The target is the bacterial large ribosomal subunit protein bL21.

Target sequence: MYAVVKTGGKQYKVSVGEKLKVEQIPAELDSQIELTEVLMIADGESVKVGAPFIEGAKVTAKVVAHGRGEKVRIFKMRRRKHYQKRQGHRQNFTQIEIVAIA

Starting nanobody, numbered sequentially along the chain: QLQLQESGPGLVKPSETLSLTCTVSGGSGSPYYILWGWIRQPPGKGLEWIGHILNGEFPLYNPSLENRVTISVDTSKNQFSLKLSSVTAADTAVYYCARRDYYYYGGYGYESSYRGQGTLVTVSS

Backbone model:
């Protein structure tokens, strides 16, 4: 059984018991959250698909961590030979554990 | 109109891998979800769902088969495949490829379902 959910502008395929990193969610550690933008639920041969969201569906998750990703370097190539410009960006994430799909 | 055609060996030896290909032809439009799937019908029994793969990326398999089955998609050839390992006589069946397309436009969702004609696979020494 899996669902496709949208959070933080991104889509994720999720199953119960799975842990995944998503765009930062402003929620306390160990709290439960509900993801209500559910695009699809597949349970065996039974498939529900939203237009675009399934009305009344939700994915319940537990917040297990918050963090920041590694620094990302941006390389720019220009007409000048061997030019590189480095910029560091760190992306905040929330790790969640999927508790239920309904 | 999409058409699906199964191809592959009609006879497979016990303990070997059953391998089938479904070739998809025709059709138009741009569905936002495609379920590439397989079903089978053992002799004298009902249809058994084997599994599907969503958009070639996310498989879901029948729990009774899941450790023996792989479904994969080759979009460049408009084909998808079934591999079923370690077969026994109980895997003798007519195998059907199936595809379900989901569309979204005008605030409404629509679906279209397609199934091949089926191919008999016999597992025998």
């Amino acid at each position: 059984m899996y669902a496709v959910v949208k959070t933080g502008g991104k889509q994720y395929k999720v199953s119960v018991g799975e842990k995944l990193k998503v765009e930062q969610i402003p929620a306390e550690l160990d709290s439960q959250i509900e993801l209500t933008e559910v695009l699809m639920i597949a349970d065996g041969e039974s498939v529900k698909v939203g237009a675009p969201f399934i009305e009344g569906a939700k994915v319940t998750a537990k917040v297990v961590a918050h963090g920041r990703g590694e620094k990302v370097r941006i390389f720019k190539m220009r007409r000048r030979k061997h030019y590189q410009k480095r910029q560091g960006h760190r992306q905040n994430f929330t790790q969640i554990e999927i508790v239920a799909i309904a | 109109q999409l058409q699906l055609q199964e191809s592959g060996p009609g006879l497979v030896k016990p303990s070997e891998t059953l391998s089938l290909t479904c070739t998809v032809s025709g059709g138009s439009g741009s569905p936002y979800y495609i379920l590439w799937g397989w079903i089978r019908q053992p002799p004298g029994k009902g249809l058994e769902w084997i599994g599907h793969i969503l958009n070639g990326e996310f498989p879901l398999y029948n729990p009774s088969l899941e450790n023996r089955v792989t479904i994969s998609v080759d979009t460049s050839k408009n084909q998808f495949s079934l591999k079923l390992s370690s077969v026994t006589a109980a895997d003798t069946a007519v195998y059907y490829c199936a595809r379900r397309d989901y569309y979204y436009y005008g605030g409404y969702g629509y679906e279209s379902s397609y199934r091949g004609q089926g191919t008999l696979v016999t597992v025998s020494s």

Nothing here is measured; all structures and outcomes are computed predictions.

The first variant is Leu35→Ile + Leu60→Tyr, in the binder's CDR1 and CDR2. The starting design has no reliable docked position, so neither leucine has assignable contacts. If these replacements are made, the binder is predicted to bind better, and the variant becomes the reference, the design that is built on and compared against. Tyr60 hydrogen-bonds to the backbone of target Met1 and Gly44 and packs against both, along with Tyr2 and Ala42. Ile35 only grazes target Met40. The tyrosine plausibly supplies an anchor, although the two contributions are not separated.

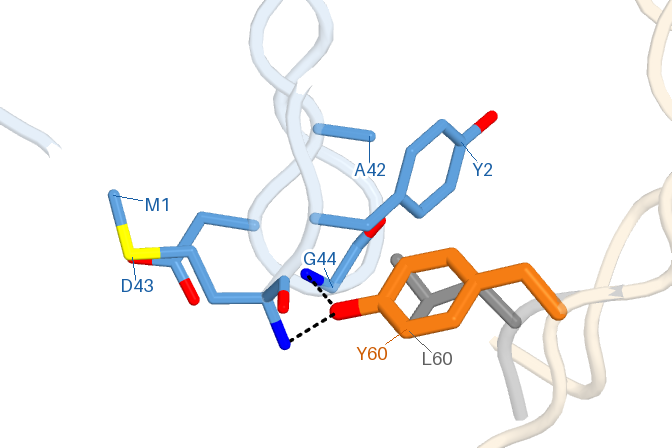
Leu60→Tyr, with the old side chain gray, the new one orange, and target Met1, Tyr2, Ala42, Asp43 and Gly44 blue. Dashes in these pictures mark polar contacts in a single prediction; the description keeps to bonds found in a majority of the models.

Phe58→Asn + Tyr104→Met replaces a CDR2 ring lying against target Lys13 and a CDR3 ring resting on target Ala51 and Pro52. The prediction makes this a heavy loser for binding. No dependable complex forms, possibly because neither new side chain offers a broad, flat packing surface.

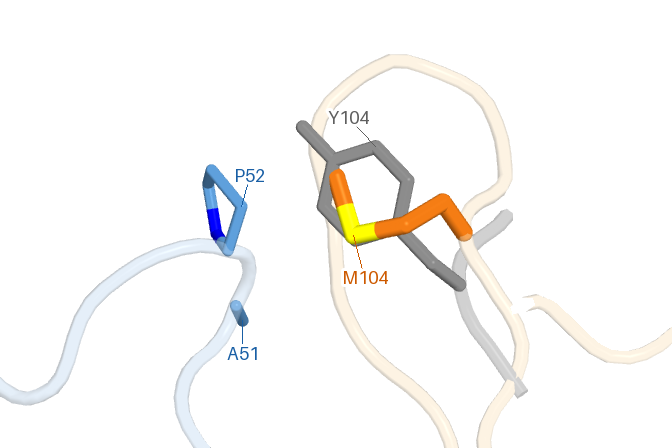
Tyr104→Met beside target Ala51 and Pro52.

Tyr60→Leu + Tyr104→Phe alters the tyrosine bonded to the backbone of target Met1 and Gly44 and the one covering target Ala51 and Pro52. The variant is annotated as strongly lowering predicted affinity, and its placement is uncertain. Phe104 keeps a ring whereas Leu60 loses both ring and hydroxyl, which makes position 60 the likelier cause.

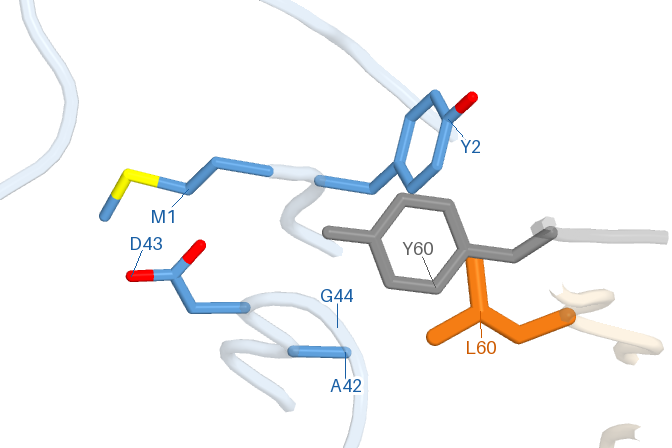
Tyr60→Leu near target Met1, Tyr2, Ala42 and Gly44.

Phe58→Val + Tyr60→Arg changes two CDR2 aromatics, one on target Lys13 and the other among target Met1, Tyr2, Ala42 and Gly44. Binding drops sharply, per the model, and no clear pose remains. Valine may be too short to cover the lysine, and arginine may bring a like charge too close to it.

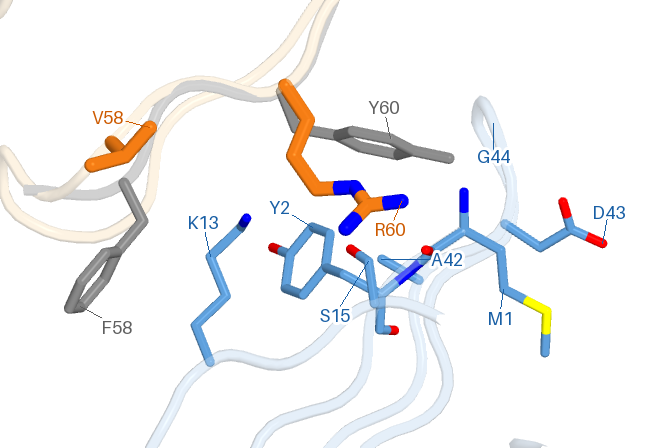
Phe58→Val + Tyr60→Arg laid onto the reference pose, near target Met1, Tyr2, Lys13, Ser15 and Asp43.

Tyr60→Asp changes only the residue that bridges the backbone of target Met1 and Gly44. In this variant, predicted recognition of the target is far poorer, with no settled binding mode. This reference evidently depends on Tyr60, and the short aspartate probably cannot reproduce its packing or span the same backbone groups.

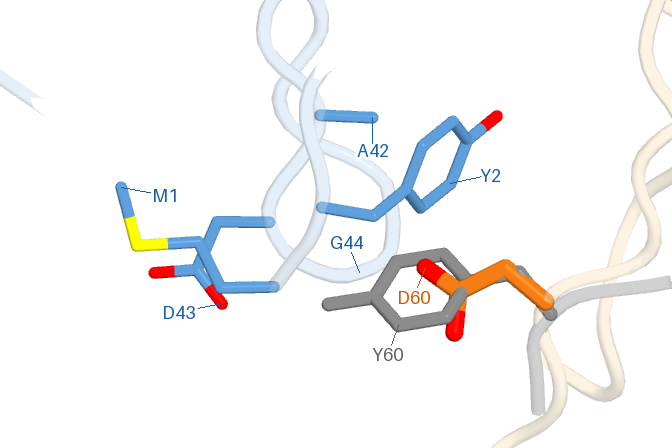
Tyr60→Asp near target Met1, Tyr2, Ala42, Asp43 and Gly44.

Tyr33→Asn + Gly107→Leu involves a CDR1 ring packed on target Leu39, Met40 and Val49 and a CDR3 glycine that brushes target Ala51. If both replacements are made, the binder is expected to bind far worse. It cannot be placed reliably. A small polar amide seems a poor match for that hydrophobic patch, and leucine could also restrict the shape of CDR3.

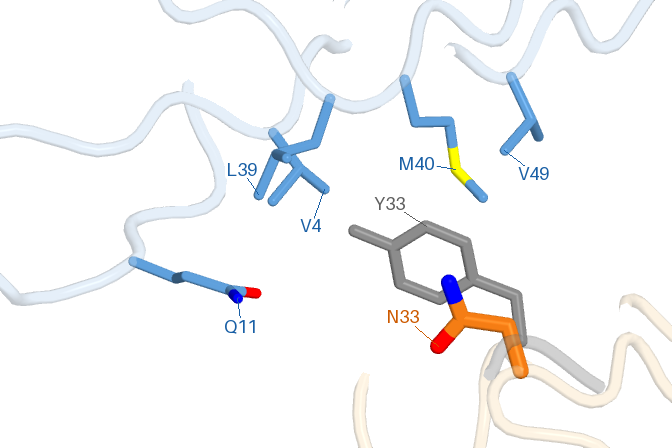
Tyr33→Asn laid onto the reference pose, with target Val4, Gln11, Leu39, Met40 and Val49.

Tyr60→Asn puts a neutral amide in place of the ring that contacts target Met1, Tyr2, Ala42 and Gly44. It counts as a predicted loser for binding by a wide margin, and the pose is unresolved. Since asparagine fares like aspartate, the missing tyrosine explains both results better than charge does.

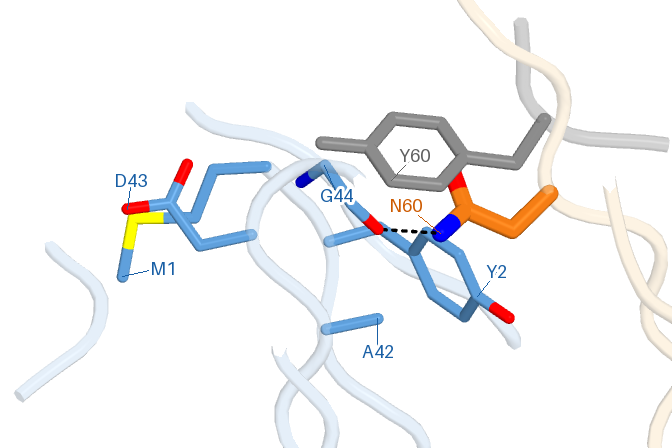
Tyr60→Asn near target Met1, Tyr2, Ala42 and Gly44.

Tyr32→Ser + Phe58→Ile replaces a CDR1 residue hydrogen-bonded to target Gln11 and the ring on target Lys13. The variant is annotated as affinity-lowering in the prediction, though it keeps a defined pose. Ile58 still lies against the lysine, but Ser32 has no stable contact, and binder Tyr33 loses its packing on target Met40. The contacts suggest that the cost arises in CDR1, where serine lacks the reach of tyrosine.

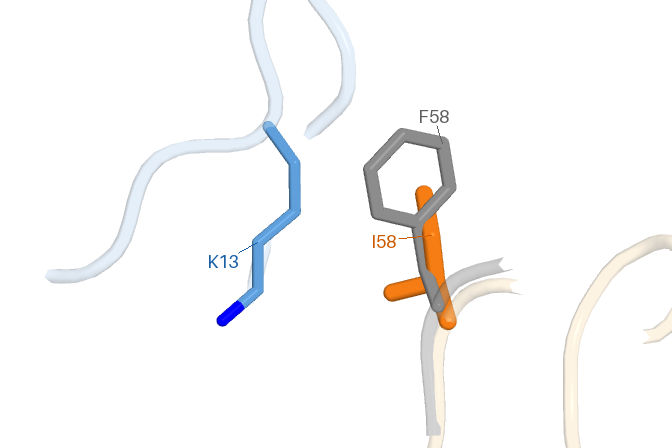
Phe58→Ile beside target Lys13.

Ile35→Val + Tyr60→Gly shortens a residue at the edge of target Met40 and removes the side chain bonded to target Met1 and Gly44. Modelled binding falls steeply, leaving no trustworthy pose. Glycine supplies none of the tyrosine's side-chain contacts, which is probably sufficient explanation, so the effect of Val35 remains unknown.

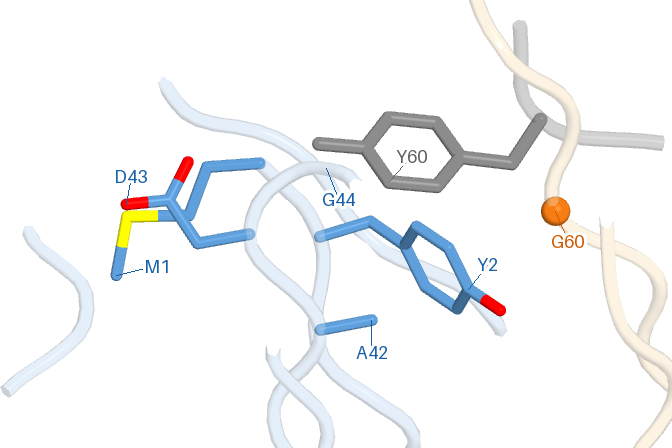
Tyr60→Gly near target Met1, Tyr2, Ala42 and Gly44.

Tyr33→Val + His52→Trp changes the ring on target Leu39, Met40 and Val49, and a CDR2 histidine that both packs against and hydrogen-bonds to target Tyr2. Computed recognition of the target is much poorer, and the docking is ambiguous. Valine may leave the hydrophobic patch underfilled, while tryptophan may be too bulky to keep the histidine's hydrogen-bond geometry.

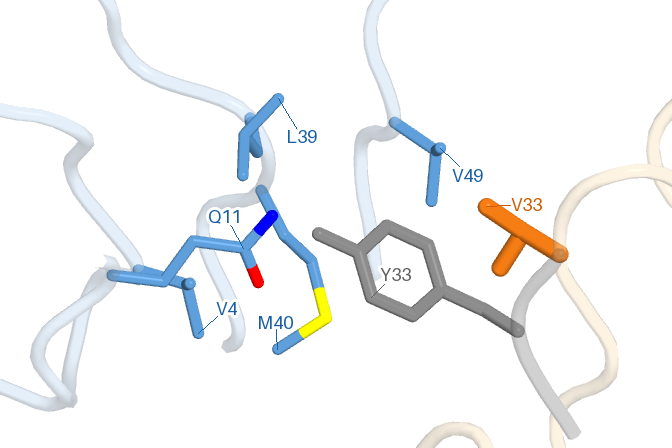
Tyr33→Val with target Val4, Gln11, Leu39, Met40 and Val49.

Ile35→Asn + Tyr108→Thr alters residues in only marginal contact with target Met40 and Ala51, respectively. With these replacements, the binder is predicted to bind far worse and has no firm position on the target. Such slight contacts do not explain the result. One possibility is that a polar residue at 35 disturbs the packing that supports the binder's loops.

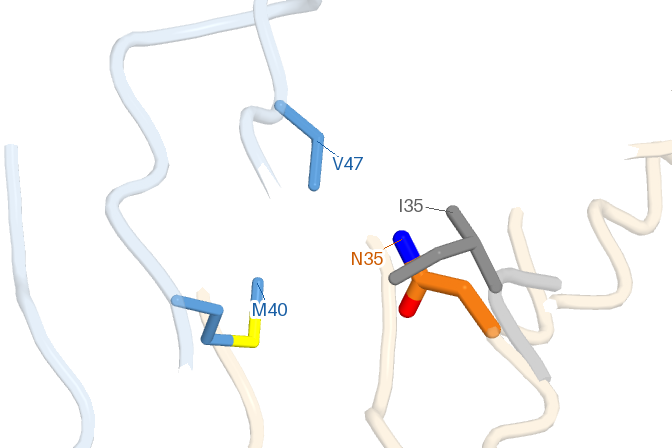
Ile35→Asn near target Met40 and Val47.

Tyr33→Phe + Tyr60→Leu takes the hydroxyl from the ring on target Leu39, Met40 and Val49 and replaces the partner of target Met1 and Gly44. The model rates the pair a severe loser for binding and gives no credible complex. Phenylalanine should preserve hydrophobic packing, so suspicion falls mainly on the loss of Tyr60.

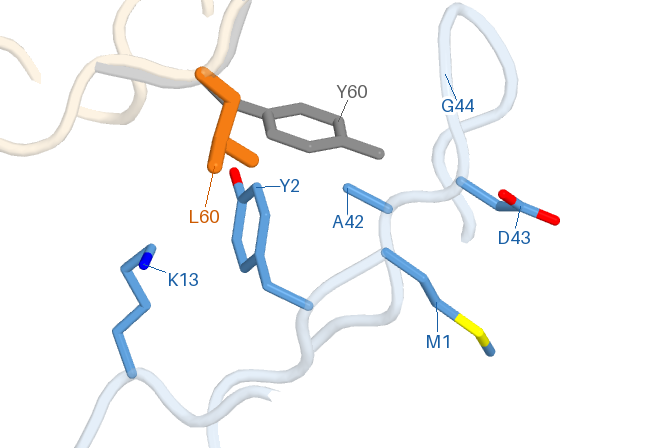
Tyr60→Leu laid onto the reference pose, near target Met1, Tyr2, Lys13, Ala42 and Gly44.

Leu54→Phe + Gly109→Ile enlarges a CDR2 residue packed on target Met40 and a CDR3 residue that skims target Ala51. The variant is annotated as enhancing predicted affinity and becomes the reference. Phe54 reaches target Val4 as well as Met40, and Ile109 packs against target Val49 and Ala51. Both plausibly improve coverage of nonpolar surface, though neither is tested alone.

The pose also shifts. Binder Tyr32 now packs on target Pro52, binder Tyr33 hydrogen-bonds to that proline's backbone, and binder Ile35 meets target Val47. In exchange, Tyr33 leaves target Met40 and binder Tyr104 leaves target Pro52.

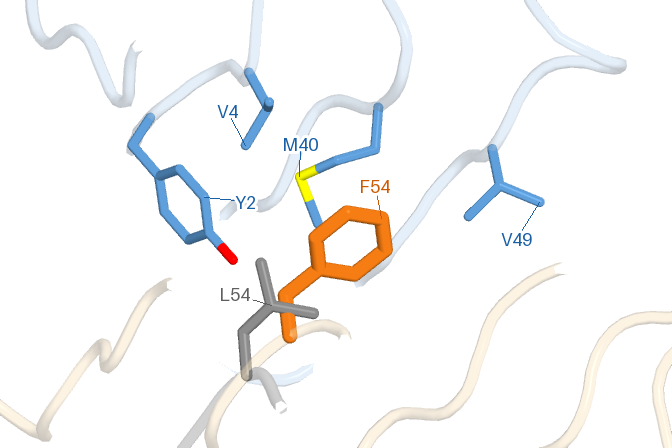
Leu54→Phe with target Tyr2, Val4, Met40 and Val49.

Tyr108→Gly removes a CDR3 side chain that has no persistent target contact in the new reference. Binding holds about steady, per the model, and the replacement is not carried forward. Glycine makes no stable contact either, consistent with a position outside the interface.

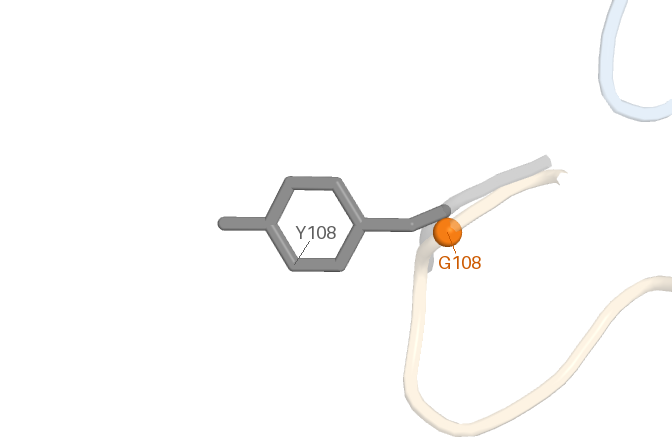
Tyr108→Gly, with no target residue close enough to be drawn.

Ile35→Leu + Phe54→Ile changes the residue on target Val47 and the ring on target Val4 and Met40. In this variant, predicted recognition is far poorer, and no pose is well supported. Both new residues are hydrophobic, so shape appears to matter at one or both sites: leucine branches farther from the backbone than isoleucine, and isoleucine lacks the reach of phenylalanine.

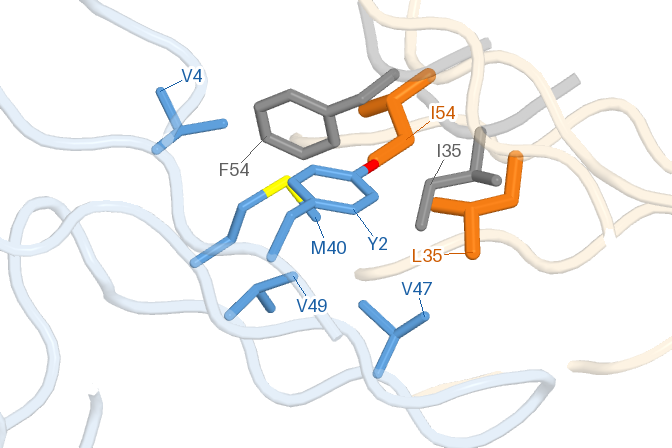
Ile35→Leu + Phe54→Ile with target Tyr2, Val4, Met40, Val47 and Val49.

Tyr60→Leu + Ile109→Tyr replaces the tyrosine still bonded to the backbone of target Met1 and Gly44 and the isoleucine on target Val49 and Ala51. If both are made, the binder is expected to bind much worse. Its position becomes indeterminate. Leucine offers no polar interaction in return for the lost hydrogen bonds, and a tyrosine at 109 may crowd its site.

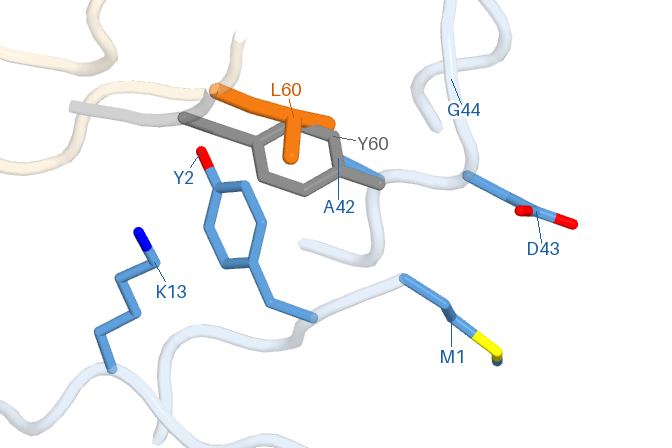
Tyr60→Leu near target Met1, Tyr2, Lys13, Ala42 and Gly44.

Tyr60→Asp is applied to the current reference, where the tyrosine packs on target Tyr2, Ala42 and Gly44 and bonds to the backbone of target Met1 and Gly44. It is a predicted winner for binding and becomes the reference. Asp60 forms a salt bridge with target Lys13 and packs against that lysine and target Tyr2, while binder His52 loses its packing on Tyr2.

The same replacement is strongly unfavorable before Phe54 and Ile109 are present, so its effect depends on the background. A likely reading is that their added packing holds the shifted pose without Tyr60, allowing the carboxylate to pair with the lysine.

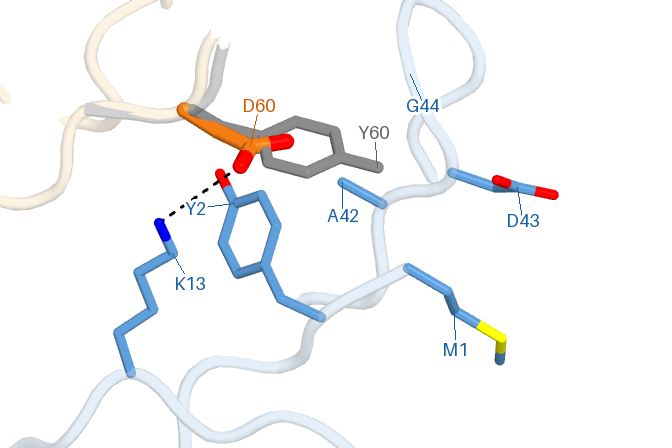
Tyr60→Asp near target Met1, Tyr2, Lys13, Ala42 and Gly44.

Tyr32→Phe + Pro59→Leu changes a ring on target Ala51 and Pro52 and a CDR2 proline whose backbone hydrogen-bonds to target Lys13. The variant is annotated as roughly preserving predicted affinity, and the reference stands. Phe32 packs on target Gly50 and Ala51, apparently an even trade. Leu59 keeps the hydrogen bond, as is reasonable for a contact made by the main chain.

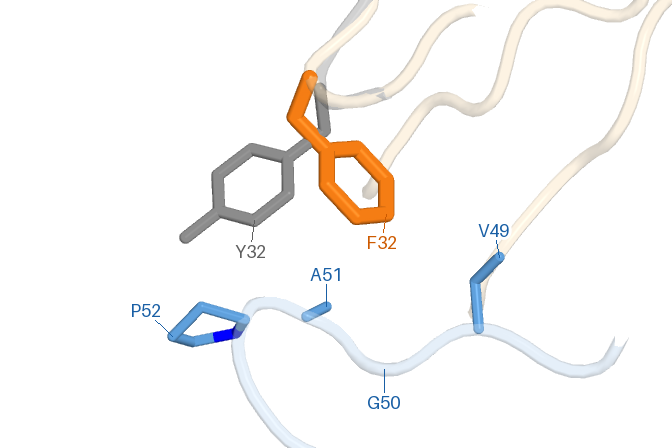
Tyr32→Phe beside target Val49, Gly50, Ala51 and Pro52.

Tyr32→His + Tyr104→Trp replaces the CDR1 ring on target Ala51 and Pro52 and the CDR3 ring on target Ala51. Binding rises, per the model, and both replacements are kept. His32 has no lasting contact, whereas Trp104 spreads over target Gly50, Ala51 and Pro52. The broad indole plausibly suits this loop of small residues, although its effect is not isolated from that of His32.

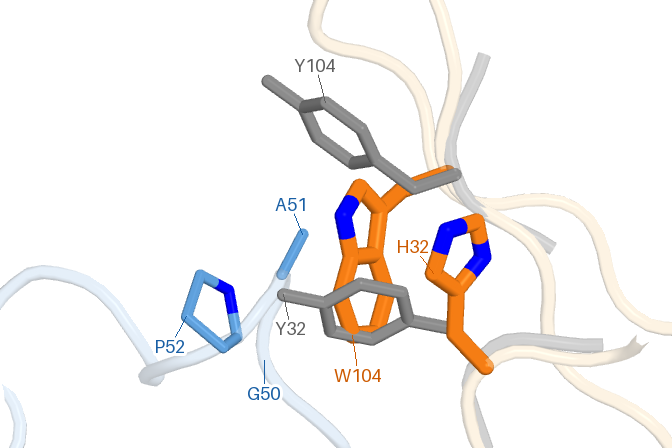
Tyr32→His + Tyr104→Trp beside target Gly50, Ala51 and Pro52.

This variant is the best overall, with a confidently modelled interface and far better predicted binding than the start. It carries Tyr32→His + Leu35→Ile + Leu54→Phe + Leu60→Asp + Tyr104→Trp + Gly109→Ile.

Final sequence: QLQLQESGPGLVKPSETLSLTCTVSGGSGSPHYIIWGWIRQPPGKGLEWIGHIFNGEFPDYNPSLENRVTISVDTSKNQFSLKLSSVTAADTAVYYCARRDYYWYGGYIYESSYRGQGTLVTVSS

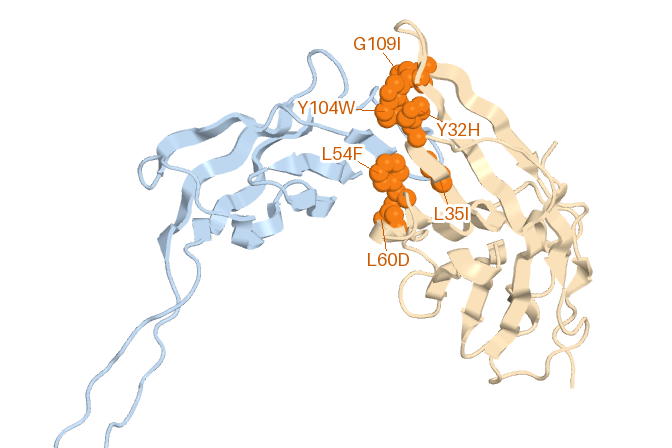
The final complex, with the target pale blue, the binder pale orange and the side chains that differ from the start as orange spheres.

The predictions favor a binder that covers the target's hydrophobic strands and adjoining loop with large, closely fitting side chains. On the strands, binder Tyr33 lies on target Leu39 and Val49, Phe54 on target Val4 and Met40, Ile35 on target Val47, and Tyr102 on target Val49. The target's Gly50–Pro52 loop is best served by a broad aromatic at binder position 104 and isoleucine at 109, with a hydrogen bond from Tyr33 to its backbone. An aromatic at binder position 58 covers target Val4 and Gln11 through Lys13, and framework Trp49 rests on target Gly44 and Glu45.

Polar contacts complete the favored interface. Binder His52 hydrogen-bonds to target Tyr2, binder Arg100 to the backbone of target Glu45, and the backbone of binder residue 59 to target Lys13. Position 60 does best with a side chain that reaches a polar partner: tyrosine for the target backbone or, once Phe54 and Ile109 are present, preferably aspartate for target Lys13.

In the later designs, binder positions 59 and 108 tolerate the replacements tried, and position 32 accepts other rings. The predictions disfavor variants that trade the rings at 33, 54, 58 or 104 for smaller or nonaromatic side chains, or that depart from isoleucine at 35, although this evidence comes from paired replacements. They also disfavor giving up Tyr60 when no other polar contact takes its place.